# Side-chain replacements in a minibinder against a DUF5301 domain

The site on this DUF5301 domain-containing protein from Paenibacillus kribbensis poses a mixed chemical problem. Aliphatic and aromatic side chains lie beside lysines and polar loops, so a binder must cover nonpolar surface while giving charges and backbone groups suitable partners.

Target sequence: MGQVNLEEIDTIEIIKSDDNPTNERKITVSDPKEIHQIINEFSQIQLKKSNSSPPSSDSYWITIRSKQERKLGLIILGEKNIVIYKYNSANPKNSIVSYEIISGYNGKLIQNLFK

Starting binder, 86 residues: DEEEEEEEEYNLLELLIAIMNGDDEYFRRVAGSPSFFGRAAGMSPRERFIFLRPFFDQVEEEGIDYSDDEDYRRFKAEFDAIKRQQ

This is the structural model for those sequences.
Amino acid sequence: MGQVNLEEIDTIEIIKSDDNPTNERKITVSDPKEIHQIINEFSQIQLKKSNSSPPSSDSYWITIRSKQERKLGLIILGEKNIVIYKYNSANPKNSIVSYEIISGYNGKLIQNLFK
Amino acid sequence: DEEEEEEEEYNLLELLIAIMNGDDEYFRRVAGSPSFFGRAAGMSPRERFIFLRPFFDQVEEEGIDYSDDEDYRRFKAEFDAIKRQQ
């Protein structure tokens, strides 16, 4: 049985950035039902390795905490790329990877969090 | 033909689970990718500021030492200069 630590996620922080860096907005999601909705959206997203520069556009920085510690950071770039950061990495040169989104991304969920 | 042989697809949730369980294999599988800073170099200064802000915050909080990286020093100086204009 593949036991995962998803139930230990206590917050997901999302920072929305647009073309004006002084207008960034931050939300923190701590309701377990809302956390599960976000995680379920991630289960729909398919990625492949990315060798290209991400396009300029709106971005979301997502920080996942478990047991009150930052575990992961994701940057969603223009609905086209996701950059993943591993916090507390013993391997700093391998703490950052980038992917291109192939399918499954639904921008409405994240947009609705900011309404 | 065989898209499986050309590129491997990854499910985002499965990646996150693996990373939270300490599996570094996914990071090693992208070793041939352009560097993080190589991607930033293709952006305008405004794009770089937005893209790099979470990275610089993470590096500072975790105390990761990139001071020997010429690209890091260059982009950090640019980032700090833009912040001072705020």

All structures and outcomes here are model predictions, not experimental results. Each mutant is compared with the template, the best design up to that point.

## 1. Y10R and F36I

Binder Tyr10, in a loop, contacts target Leu47, Lys49 and Tyr99, while Phe36 in helix 3 touches Ile96. Engineered into the template, Y10R and F36I tighten predicted binding and are carried forward. Arg10 retains only the backbone hydrogen bond to Leu47. Ile36 adds target Tyr85 and Lys93, bonding backbone to backbone with the latter, which may outweigh the lost ring contacts.

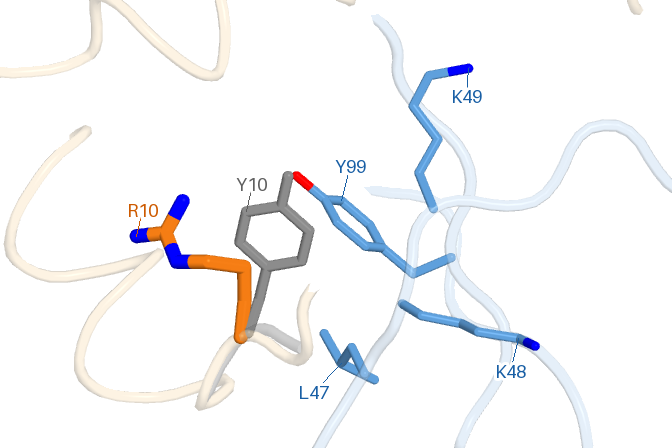
Y10R beside target Leu47, Lys49 and Tyr99, with the old side chain gray, the new one orange and target residues blue. Dashes in these pictures mark polar contacts in a single prediction; the text counts only contacts that most of the models share.

## 2. N21S and I50L

Binder Asn21 in helix 1 hydrogen-bonds to the backbone of target Val4, and Ile50 in helix 4 touches Ser17. This mutant looks like an improvement in the prediction and becomes the template. Ser21 only grazes the target, but Leu50 reaches its Trp61, plausibly a better partner for a hydrocarbon side chain.

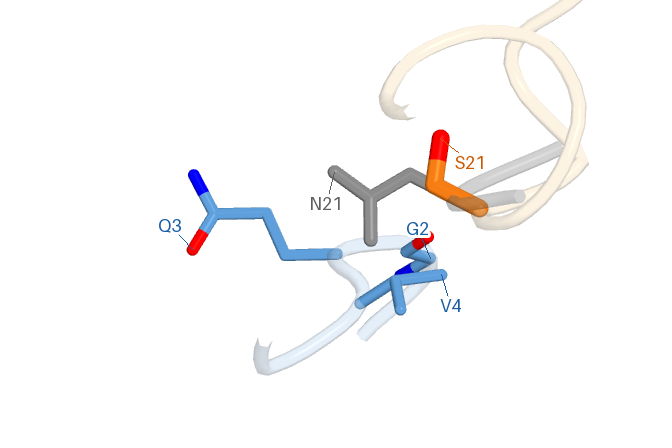
N21S beside target Gly2, Gln3 and Val4.

## 3. S21N, R46Y and Y66F

Binder Ser21 makes little contact, Arg46 in helix 4 pairs with target Glu24, and loop residue Tyr66 touches Lys93. The variant is dropped, with weaker predicted binding. Asn21 remains marginal and Phe66 keeps its partner, while Tyr46 trades a salt bridge for contact with target Pro21, possibly a poor exchange.

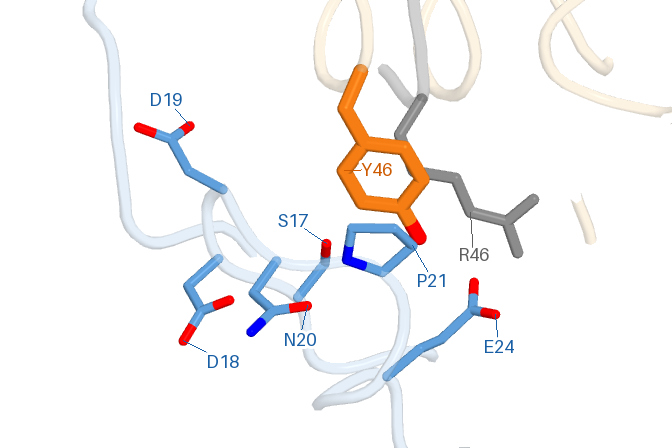
R46Y beside target Asp19, Pro21 and Glu24.

## 4. L12G

Binder Leu12 in helix 1 nestles against target Phe42, Ile45 and Leu47. Introduced into the template, L12G loosens modelled binding and is discarded. The backbone bond to Ile45 survives, but glycine leaves this hydrophobic patch uncovered and may also destabilize the helix.

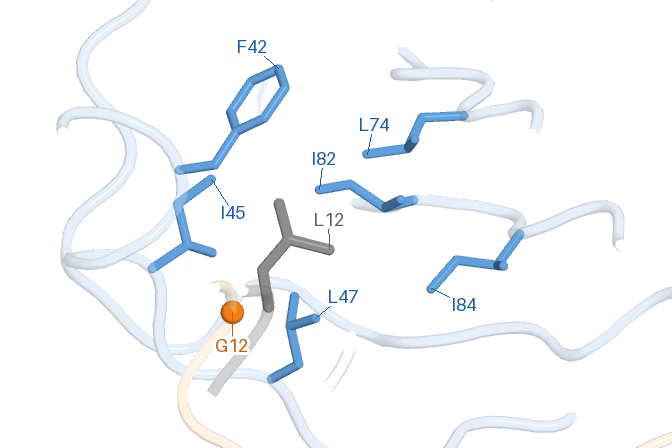
L12G beside target Phe42, Ile45 and Leu47.

## 5. G22T, S35A and Y66L

All three binder positions lie in loops: Gly22 brushes target Gly2, Ser35 brushes Lys93 and Asn94, and Tyr66 rests against Lys93. The mutant looks like a large step backward in the model. The binder shifts, with Thr22 and Ala35 making backbone hydrogen bonds to target Lys86 and Ser98, and Leu66 losing Lys93. The salt bridge from binder Asp24 to Lys86 also breaks, but no single replacement can be blamed.

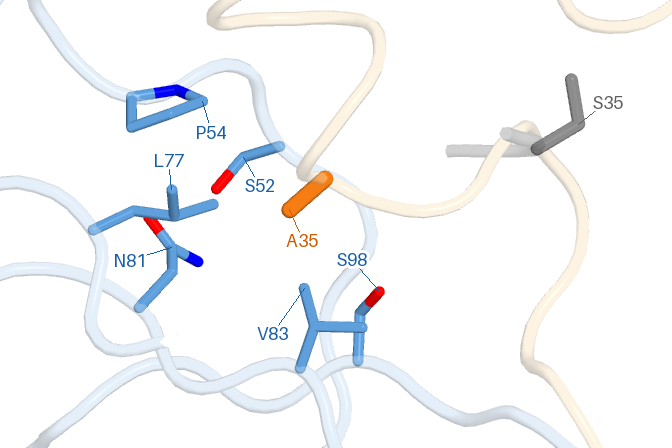
S35A near target Val83 and Ser98, with the old binder superposed on the new pose.

## 6. Q58W

Binder Gln58 in helix 4 touches target Asn88 and Pro92 and hydrogen-bonds to the Ser89 backbone. The Q58W variant is set aside, as it is predicted to bind worse. Tryptophan reaches further, to target Arg70 and Tyr87, but loses the hydrogen bond. This loop may value a polar partner above extra surface.

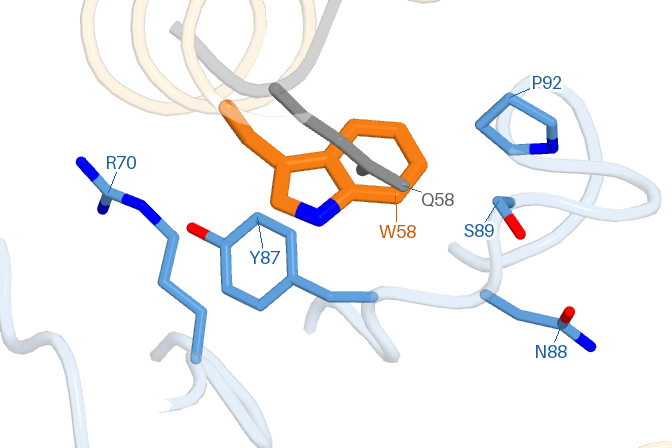
Q58W beside target Arg70, Tyr87, Ser89 and Pro92, with the old binder superposed on the new pose.

## 7. S33P and Q58F

Binder loop residue Ser33 skims target Lys49 and Asn51, and Gln58 again bonds to Ser89. Built into the template, these replacements weaken computed binding and are not kept. Pro33 has no consistent partner. Phe58 meets target Arg70, Tyr87 and Pro92 without the hydrogen bond, echoing tryptophan, although the proline may contribute.

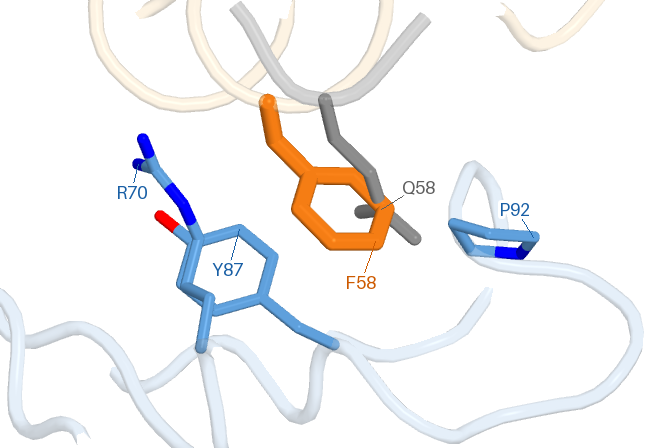
Q58F beside target Arg70, Tyr87 and Pro92, with the old binder superposed on the new pose.

## 8. I17V and I19A

In binder helix 1, Ile17 touches target Leu6, and Ile19 touches Leu72 and Lys86. The mutant looks like a predicted improvement and becomes the template. Val17 moves to target Val4, Ala19 keeps Leu72, and binder Leu16 exchanges Phe42 and Leu74 for Ile64. Smaller side chains may let the helix settle more comfortably.

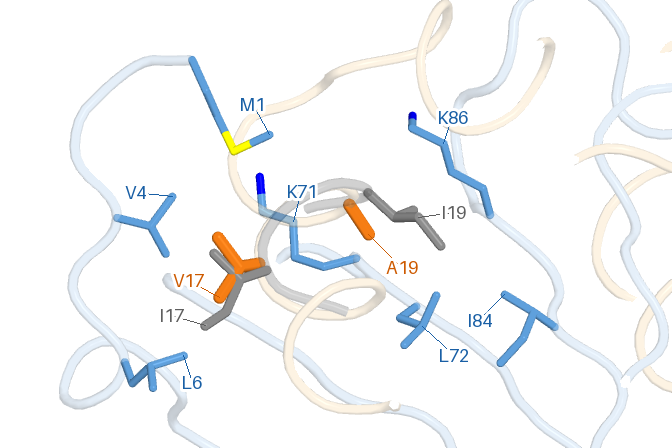
I17V and I19A beside target Val4, Leu6, Leu72 and Lys86.

## 9. F51I

Binder Phe51 in helix 4 contacts target Val83, and its backbone hydrogen-bonds to Tyr85. The F51I variant is a keeper, with stronger predicted binding. Ile51 holds that bond but gives up Val83, while binder Ile36 and Arg46 bond to the backbones of target Lys93 and Asp19. Removing the ring perhaps allows a better fit elsewhere.

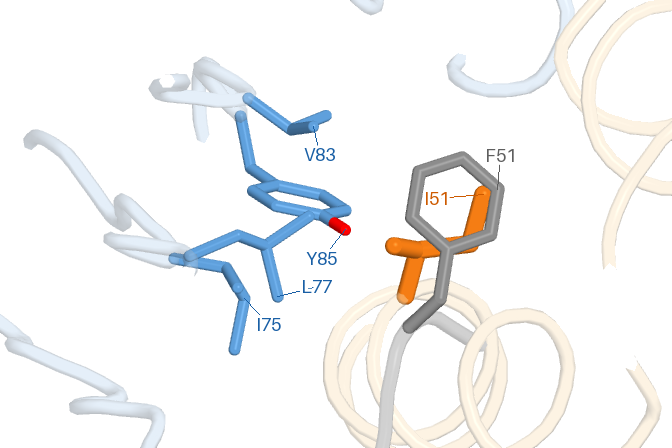
F51I beside target Ile75, Val83 and Tyr85.

## 10. L13N and S35E

Binder Leu13 in helix 1 lies against target Leu6 and Ser43, while Ser35 skims Lys93 and Asn94. Placed in the template, the pair loosens predicted binding and is discarded. Glu35 stays peripheral. Asn13 bonds to the backbone of target Gly2 but leaves Leu6, suggesting that a polar amide poorly replaces leucine here.

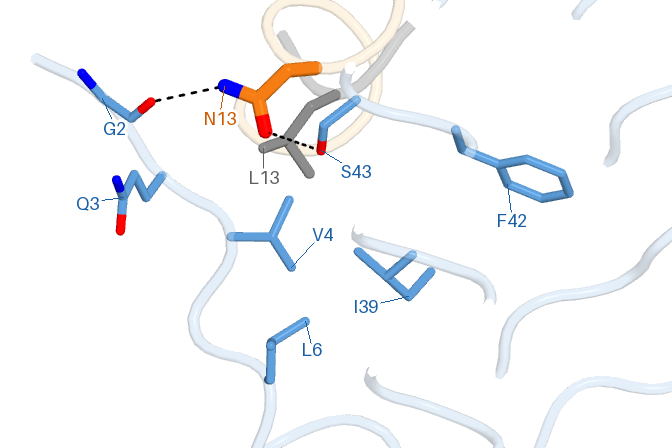
L13N beside target Gly2, Leu6 and Ser43.

## 11. S33P, S35D and F55P

Binder Ser33 and Ser35 have little or no contact, whereas Phe55 in helix 4 covers target Pro92, Lys93 and Ile96. In the model, this mutant looks like a major setback. Pro33 hydrogen-bonds to target Lys49 and Asp35 to Ile96 and Ser98, but Pro55 touches only Tyr85 and Pro92. Losing the ring and putting proline in a helix could both be costly, though neither is tested alone.

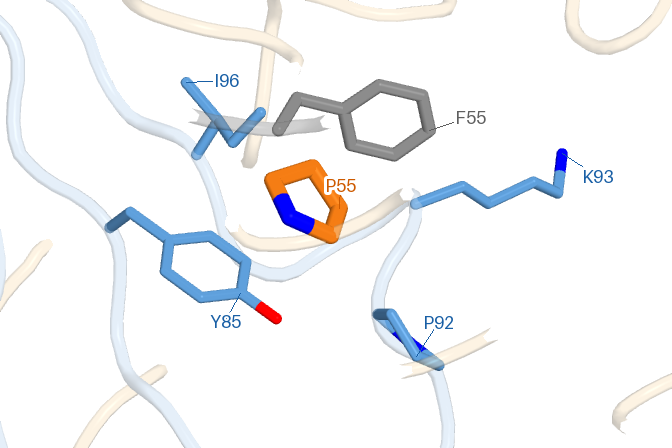
F55P beside target Tyr85, Pro92, Lys93 and Ile96.

## 12. E6F and R39F

Binder loop residue Glu6 has no lasting contact, and Arg39 in helix 3 hydrogen-bonds to target Ser98 and the Ser50 backbone. The variant is dropped, being expected to bind worse. Phe6 finds no partner, while Phe39 meets target Val83, Ile96 and Ser98. The rigid ring may not repay the lost hydrogen bonds, or the unpaired Phe6 may be a liability.

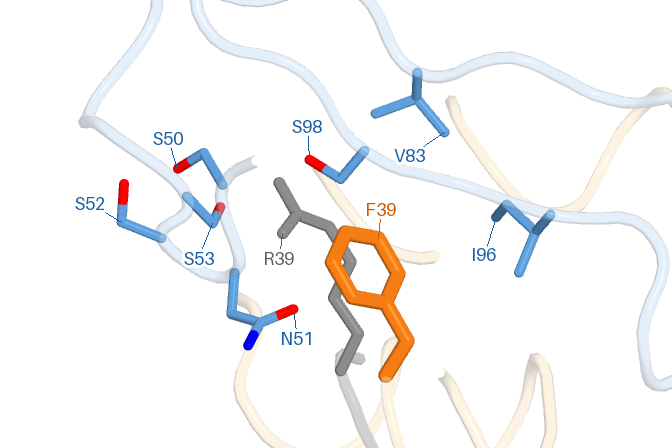
R39F beside target Ser50, Val83, Ile96 and Ser98.

## 13. L15F, S35D and F49Y

Binder Leu15 in helix 1 touches target Ile84 and Tyr99, Ser35 skims Lys93 and Asn94, and Phe49 in helix 4 meets Pro21 and Thr22. Together the replacements roughly preserve predicted binding, so the template stands. Phe15 adds target Leu47 and Val97, Asp35 pairs with Lys93, and Tyr49 keeps the same neighbours. Why the added contacts bring no gain is unclear.

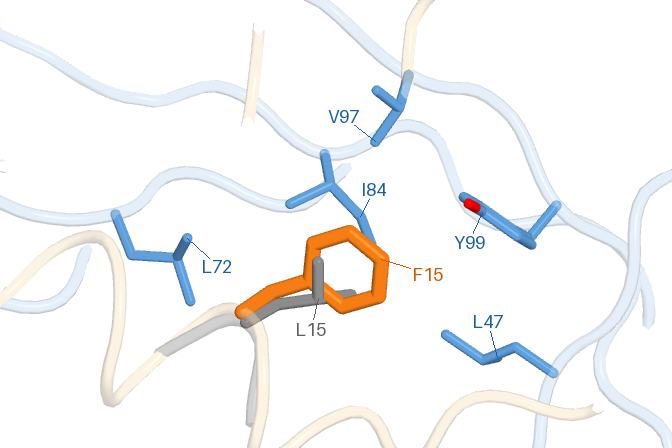
L15F beside target Leu47, Ile84, Val97 and Tyr99.

## 14. L15F and L16I

Binder Leu15 again touches target Ile84 and Tyr99, and its neighbour Leu16 touches Ile64 and Leu72. The mutant looks like a wash in the prediction and is not adopted. Phe15 spreads as before and Ile16 adds target Phe42, but binder Leu13 and Met20 lose Leu6, perhaps cancelling the benefit.

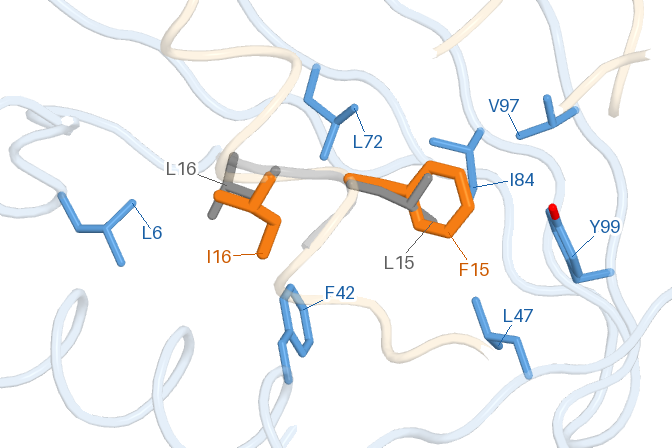
L15F and L16I beside target Phe42, Leu47, Leu72 and Val97.

## 15. L50I and Y66F

Binder Leu50 contacts target Pro21 and Ser59, while Tyr66 now hydrogen-bonds to Asn91 and the Lys93 backbone. The variant is dropped, with far weaker predicted binding. Ile50 turns to target Ile75, and Phe66 touches Lys93 but makes neither bond. The missing hydroxyl is a likely factor, although the replacement at 50 also undoes part of mutant 2.

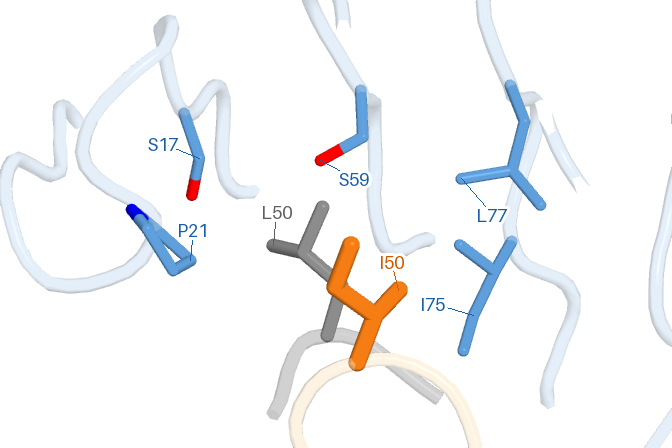
L50I beside target Pro21, Ser59 and Ile75.

## 16. L15F, R39M and F49Y

Binder Leu15 touches target Ile84 and Tyr99, Arg39 bonds to Ser50 and Ser98, and Phe49 meets Pro21 and Thr22. Engineered into the template, these replacements tighten predicted binding and are kept. Phe15 again adds target Leu47 and Val97, Tyr49 loses steady contact, and Met39 lies along Val83, Val97 and Ser98. Flexible methionine may suit this strand surface better than phenylalanine. Comparison with mutant 13 points to Met39, though that mutant also carries S35D.

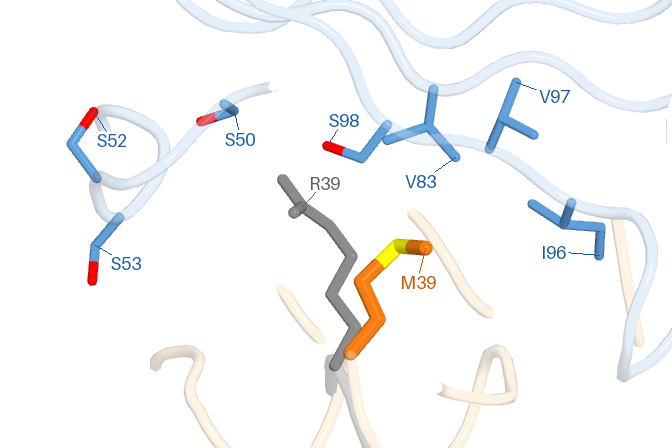
R39M beside target Val83, Val97 and Ser98.

## What the target wants from a binder

Mutant 16 is the best design overall, with a confidently modelled interface and far better predicted binding than the start.

Final binder: DEEEEEEEERNLLEFLVAAMSGDDEYFRRVAGSPSIFGMAAGMSPRERYLILRPFFDQVEEEGIDYSDDEDYRRFKAEFDAIKRQQ

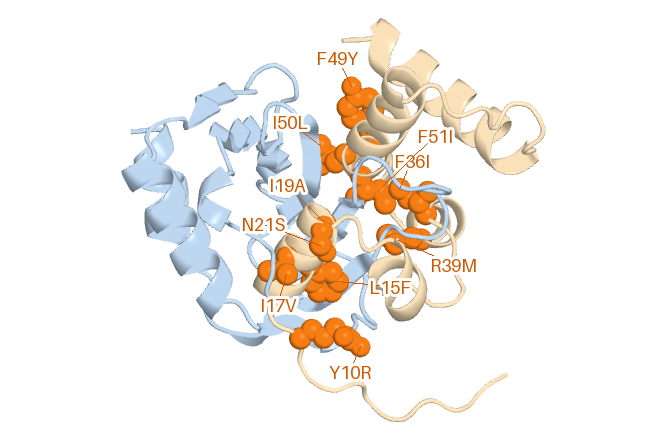
The final complex, with the target pale blue, the binder pale orange and side chains that differ from the start as orange spheres.

The predictions favor a hydrophobic face on binder helix 1, with Leu12 covering target Phe42, Ile45 and Leu47, supported by Leu13, Phe15 and Leu16. Smaller side chains suit 17 and 19 as a pair. Further along, they favor aliphatic residues at 36, 39, 50 and 51, and an aromatic Phe55 against target Pro92, Lys93 and Ile96.

Polar partners complete the interface: binder Asp24 pairs with target Lys86, Arg46 bonds to the Asp18 backbone, and Gln58 and Tyr66 hydrogen-bond along the stretch from Lys86 to Lys93.

The predictions disfavor removing the side chain at 12 or putting a large aromatic at 58. On evidence from combined replacements only, they also discourage asparagine at 13, proline at 55 and loss of Tyr66. Additional contacts alone do not ensure a better prediction.